Side-chain edits in a minibinder against a Helicobacter DUF2018 domain-containing protein

The site on this Helicobacter DUF2018 domain-containing protein mixes nonpolar and charged side chains along a helix that runs into a short terminal loop. The chemical problem is to fit both kinds of structure, shielding nonpolar surface from water without leaving buried polar groups unpaired.

Target sequence: MDAFFEGTPLQKWQEIILNASPTLVGLELEALLERIAVYEALLEHQGIDIESAFVNYRFDETHKEALRVAKDNLAIESMAKILGNYE

Starting binder, 63 residues: SKKVSEKEFREGFLKLYEKIKKKESVSKGLKRLVDEWKEEVEKGDKFKNPYEFLQFLNWLLSL

The two are predicted to dock like this:
């Protein structure tokens, strides 16, 4: 039984980030930062105060479960990109 | 770590692919990624970590 693939999606993502090829991990982390930078630029272009919007969403209990699911899906997709590397 | 032949990987991937496409809890983003992978598998592209990748797909189906 390979315990490497037991646990929550977030826990598994953390294990992969810590243990996979530094080159592949570096590319994925840069891609995540780029996504954040792009999304923030688009939101600022629409006139949204990003800091206020983040706090209002992040700490609103009505979003708690949806945010958990979204984070799990992002972790799975991130793991998939690292593990599904091909030539 | 274990190894799989190219034939074993192709056959294993295609079986898991069909199951993943039917699984409703799999995100749209991940379903698009598996479609891209199927295209590469059918072209004969080599995956760097084929055994670990099949393990990941099996784990995904267990969620």
């Amino acid at each position: 039984m390979d315990a490497f693939f037991e646990g929550t999606p977030l826990q598994k993502w953390q294990e992969i980030i810590l243990n996979a090829s530094p080159t592949l991990v570096g590319l994925e982390l840069e891609a995540l930062l780029e996504r954040i930078a792009v999304y923030e630029a688009l939101l600022e272009h629409q006139g949204i105060d990003i800091e206020s919007a983040f706090v209002n969403y992040r700490f609103d209990e009505t979003h708690k479960e949806a945010l958990r699911v979204a984070k799990d899906n992002l972790a799975i997709e991130s793991m998939a990109k690292i593990l599904g590397n091909y030539e | 770590s274990k190894k799989v032949s190219e034939k074993e990987f192709r056959e294993g991937f295609l079986k898991l692919y069909e199951k993943i496409k039917k699984k409703e809890s799999v995100s749209k983003g991940l379903k698009r990624l598996v479609d891209e992978w199927k295209e590469e598998v059918e072209k004969g592209d080599k995956f760097k970590n084929p055994y670990e990748f099949l393990q990941f797909l099996n784990w995904l189906l267990s969620l």

All structures and all gains or losses in binding described here are computed, and none has been checked by experiment. Each design edits the template, meaning the best binder so far, and position numbers in edits always refer to the binder.

Design 1 changes D to Y at position 45, K to E at position 46 and F to Y at position 47. In this binder loop, D45 touches target Y86, K46 forms a backbone hydrogen bond with target E87, and F47 lies against target G84 and Y86. The combination is expected to reduce affinity. It yields no reliable bound structure, so contacts cannot explain the loss.

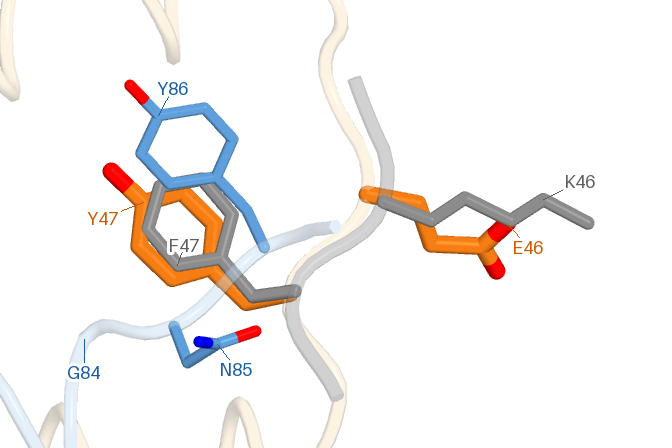
F to Y at position 47 and K to E at position 46 are shown near target G84, N85 and Y86, with old side chains gray, new ones orange and target residues blue. Dashes in these pictures mark polar contacts in a single prediction; a bond that most other predictions lack is treated as absent in the text.

Design 2 changes K to E at position 46, F to D at position 47 and W to F at position 59. The two loop residues meet the target's tail, while W59, in binder helix 3, touches target F5, P9, K12, I76 and M79. This design comes out behind in the prediction. Its placement on the target is uncertain, and no single edit can be blamed.

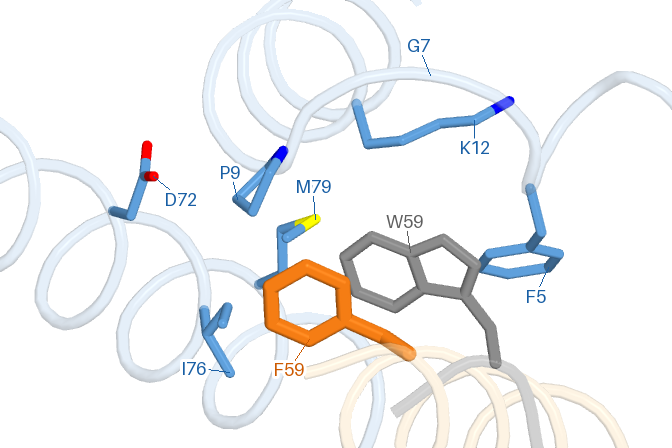
W to F at position 59 is overlaid on the template's pose, near target F5, P9, K12, I76 and M79.

Design 3 changes E to A at position 40, where binder helix 2 meets target Y86. The edit is expected to enhance affinity and enters the template. Alanine still touches Y86, and it may suit the spot because it favors a helix and removes bulk and charge from beside the ring.

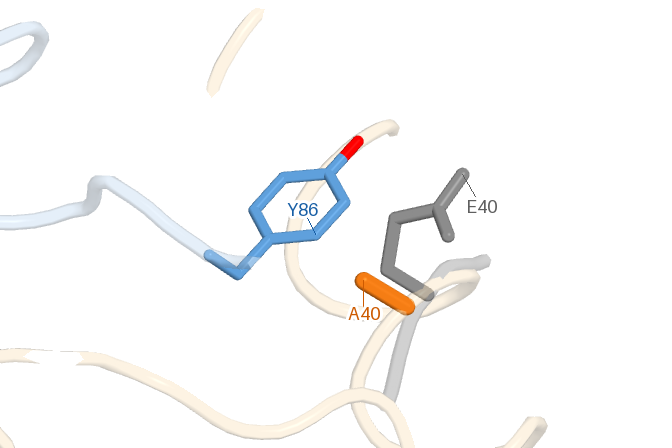
E to A at position 40 is shown beside target Y86.

Design 4 changes A to I at position 40, replacing the methyl group that touches target Y86. The edit is computed to be unfavorable. Isoleucine keeps that contact, but binder W37 and D45 lose theirs with Y86. Since alanine leads both larger residues, a small side chain probably leaves the tyrosine room to settle among its neighbors.

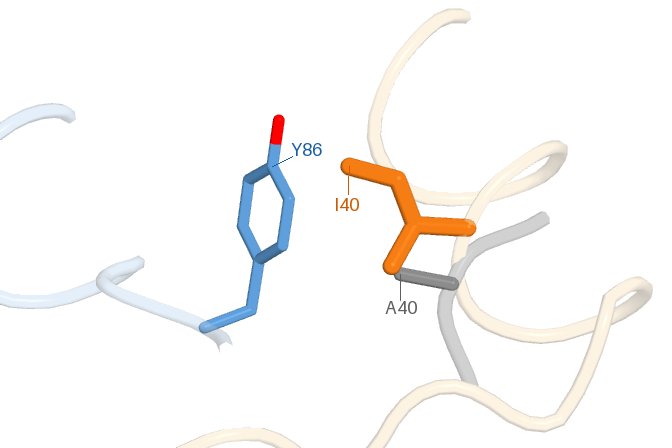
A to I at position 40 is shown beside target Y86.

Design 5 changes L to I at position 33, D to I at position 45 and F to I at position 53. Binder L33, in helix 2, touches target K81; D45 touches target Y86 and E87; and F53, in helix 3, touches target L83 and G84. The design comes out far ahead in the prediction, and all three edits are carried forward. Binder I33 now spans target E77, A80 and K81, I45 rests on target Y86, and I53 only grazes its former partners. Binder N49 also gains a hydrogen bond to the backbone of target L83. A better fit between helices and the removal of a negative charge near target E87 may both contribute, though neither is tested alone.

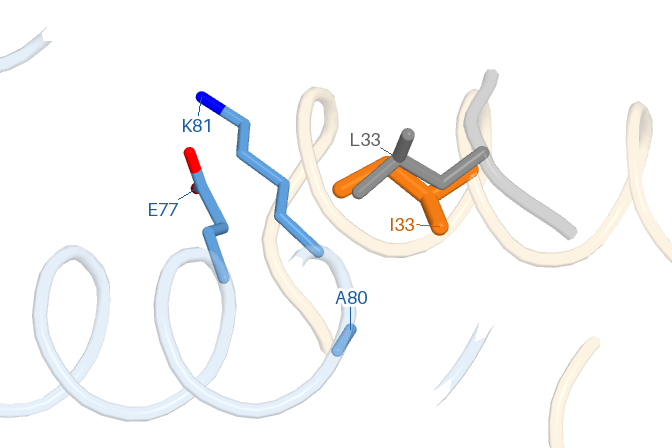
L to I at position 33 is shown with target E77, A80 and K81.

Design 6 changes G to N at position 29, L to H at position 30 and E to Y at position 52. In binder helix 2, G29 brushes target E77 and L30 rests on target I76; in helix 3, E52 scarcely reaches target F5 and L83. Together the edits are expected to reduce affinity greatly. Binder N29 forms a hydrogen bond to target E77, and H30 one to the backbone of target N73, but binder S27 loses its contacts with both. The new polar groups may simply displace existing interactions while being costly to bury.

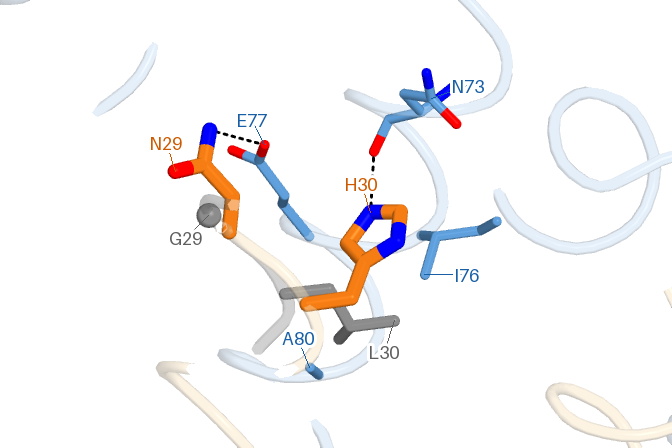
L to H at position 30 and G to N at position 29 are shown with target N73, I76, E77 and A80.

Design 7 changes W to I at position 59, whose ring system spans target F5, P9, K12, I76 and M79. The edit is computed to be strongly unfavorable. Isoleucine keeps the first three partners but loses I76 and M79, and the binder shifts. The broad indole apparently bridges two segments of the target in a way that a short, branched side chain cannot.

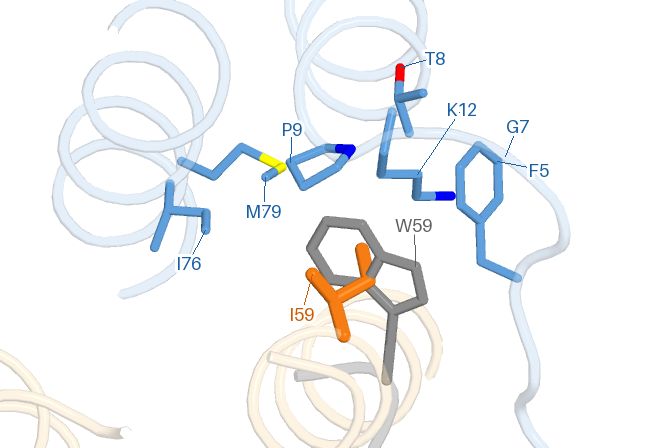
W to I at position 59 is shown among target F5, P9, K12, I76 and M79.

Design 8 changes L to H at position 30, F to E at position 47 and F to L at position 56. Binder L30 touches target I76, F47 covers target G84 and Y86, and F56, in helix 3, sits against target I76, M79, A80 and L83. The prediction puts this design far behind. No dependable complex emerges, so lost nonpolar packing is only a plausible explanation.

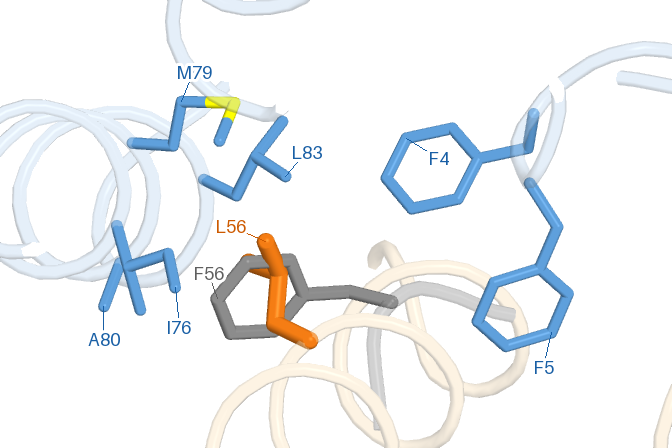
F to L at position 56 is shown with target I76, M79, A80 and L83.

Design 9 changes only F to T at position 47, the loop residue lying on target G84 and Y86. This is expected to hurt binding severely. Threonine makes no lasting target contact, and binder I45 and K46 also let go of target Y86 and E87. The phenyl ring probably anchors this whole stretch of loop against the target's tail.

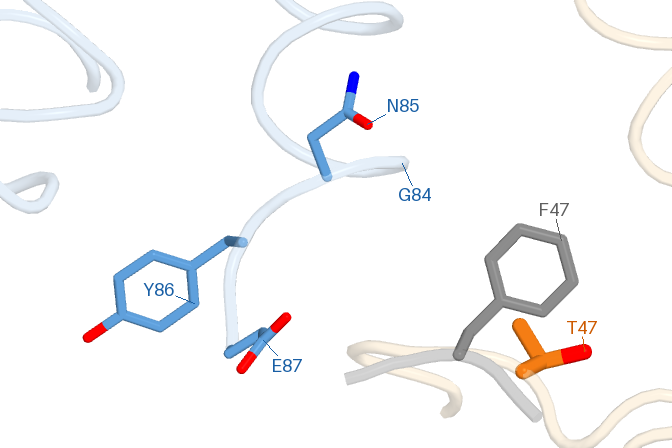
F to T at position 47 is shown with target G84, N85, Y86 and E87.

Design 10 changes K to E at position 46, where lysine lies against target E87 and shares a backbone hydrogen bond with it. The edit is expected to reduce affinity. The backbone bond survives but the packing is lost, probably because the two glutamates repel each other.

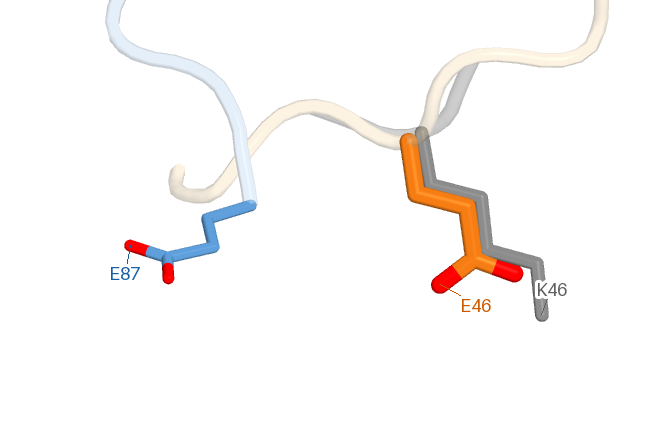
K to E at position 46 is shown beside target E87.

Design 11 changes L to N at position 30, opposite target I76. It comes out far behind in the prediction. Asparagine touches target I76 and E77 and forms a hydrogen bond to the E77 backbone, but the binder moves, breaking the bonds from its S27 to target E77 and from its N49 to target L83. As with histidine in design 6, a new hydrogen bond seems a poor exchange for leucine's nonpolar fit.

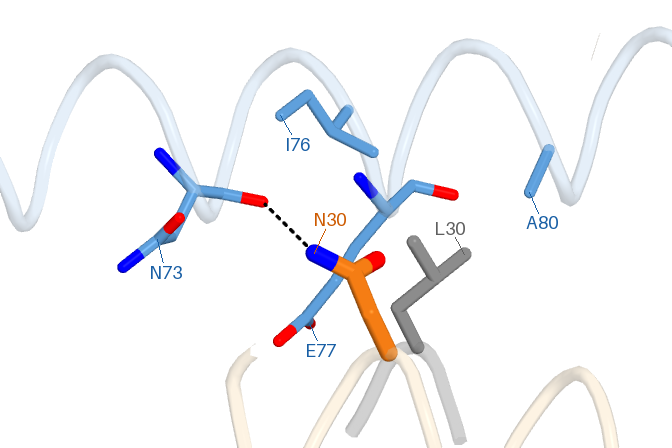
L to N at position 30 is shown with target N73, I76, E77 and A80.

Design 12 changes I to A at position 53, F to V at position 56 and W to M at position 59. Along binder helix 3, I53 grazes target L83 and G84, while F56 and W59 share target I76 and M79 among their partners. The set is computed to be highly unfavorable. Methionine reaches the same residues as tryptophan, but A53 and V56 make only marginal contact, and the binder shifts so that its F47 leaves target G84. Shrinking all three side chains probably leaves this face underfilled.

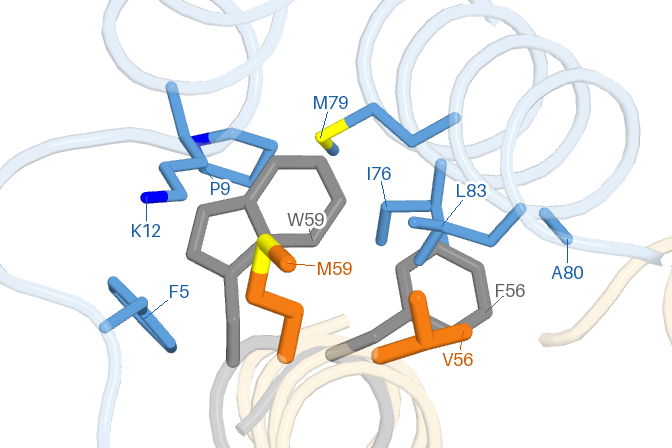
W to M at position 59 and F to V at position 56 are shown near target P9, I76, M79 and L83, with the template overlaid on the new pose.

Design 13 changes K to I at position 48, N to Y at position 49 and L to Y at position 60. In the binder loop, K48 runs along target N85, Y86 and E87, and N49 bonds to the backbone of target L83; L60, in helix 3, touches target I76. The edits are expected to help, and this design becomes the template. Binder I48 retains lysine's contacts, including a backbone bond with target N85, and Y60 still meets target I76. Binder Y49 forms a hydrogen bond to the backbone of target S21 and, along with I53, now packs against target L83. That added reach may explain the gain, although the edits are not separated.

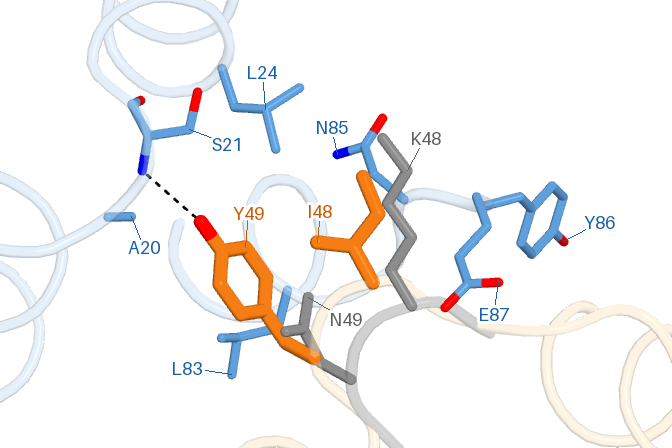
K to I at position 48 and N to Y at position 49 are shown with target S21, L83, N85, Y86 and E87.

Design 14 changes L to M at position 30, I to L at position 48 and E to M at position 52. Binder L30 touches target I76, I48 lies along target N85 through E87, and E52 brushes target L83. The result is computed to be unfavorable. Both methionines add contacts, M30 with target E77 and M52 with target F4 and L83. However, binder L48 keeps only its backbone bond, and W59 loses a hydrogen bond to the backbone of target G7. These losses may outweigh the additions.

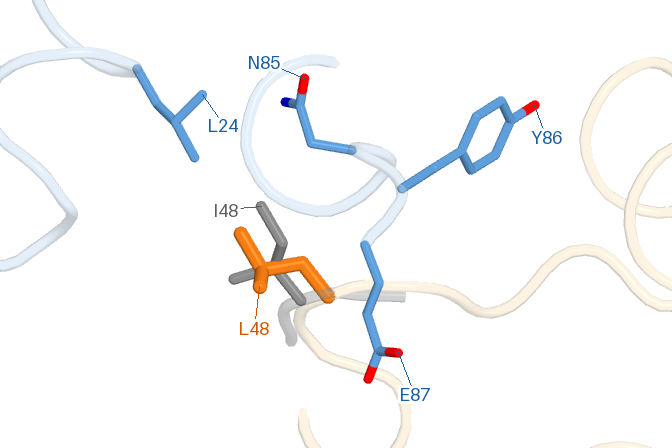
I to L at position 48 is shown with target L24, N85, Y86 and E87.

Design 15 changes I to G at position 45, F to D at position 47 and W to A at position 59. Binder I45 and F47 both touch target Y86, and W59 contacts target G7, P9, K12, I76 and M79. The combination is expected to reduce affinity sharply. Its bound arrangement cannot be modelled with confidence, but the outcome agrees with the single replacements of F47 and W59.

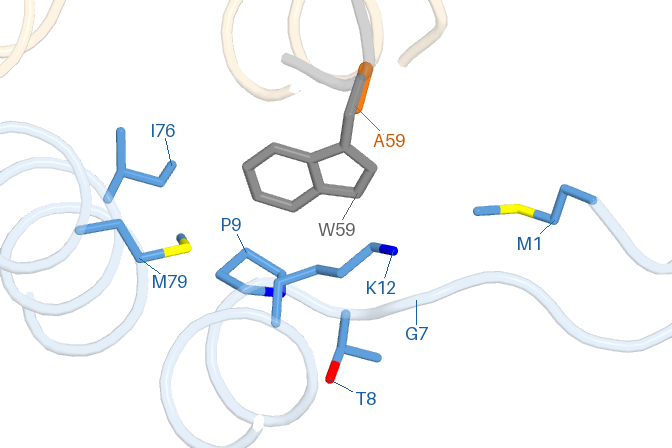
W to A at position 59 is overlaid on the template's pose, near target G7, P9, K12, I76 and M79.

Design 16 changes Y to V at position 60, where tyrosine rests on target I76. It comes out about level in the prediction, and the template is kept. Valine hardly reaches I76, which suggests that this particular contact contributes little.

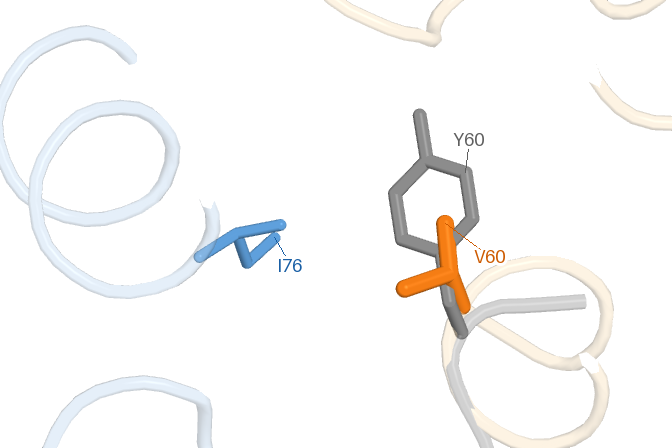
Y to V at position 60 is shown beside target I76.

Design 13 is the best overall. It carries A40 from design 3, I33, I45 and I53 from design 5, and its own I48, Y49 and Y60. It comes out far ahead of the starting binder in the prediction, with a confidently modelled interface.

Final binder: SKKVSEKEFREGFLKLYEKIKKKESVSKGLKRIVDEWKEAVEKGIKFIYPYEILQFLNWYLSL

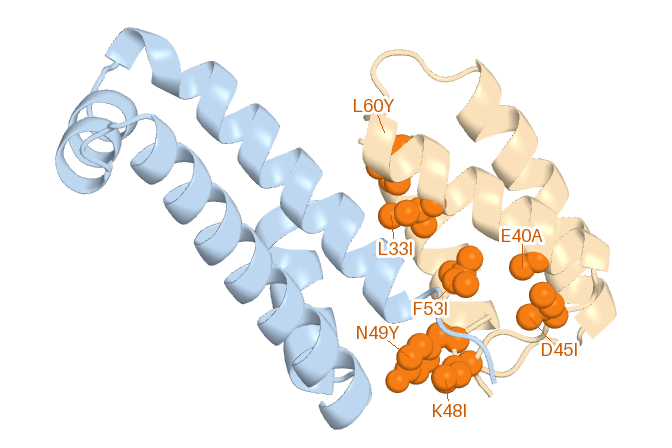
The final complex is shown with the target pale blue, the binder pale orange and the side chains that differ from the start as orange spheres.

The predictions favor a binder built around three nonpolar anchors: W59 bridging target P9 and K12 to I76 and M79, F47 against target G84 and Y86, and L30 on target I76. Binder F56 appears to fill the center of the interface, although it is only edited in combination. Along the target's tail, the predictions favor a small residue at position 40 and lysine over glutamate at position 46, with backbone hydrogen bonds supplied by positions 46 and 48. Isoleucines at positions 33, 45, 48 and 53 and tyrosine at position 49 are supported only as parts of groups, while position 60 accepts tyrosine or valine. The computed results argue against replacing the aromatic anchors with smaller residues, crowding target Y86 from position 40, placing a negative charge beside target E87, and trading the leucine at position 30 for a polar side chain, even one that adds a hydrogen bond.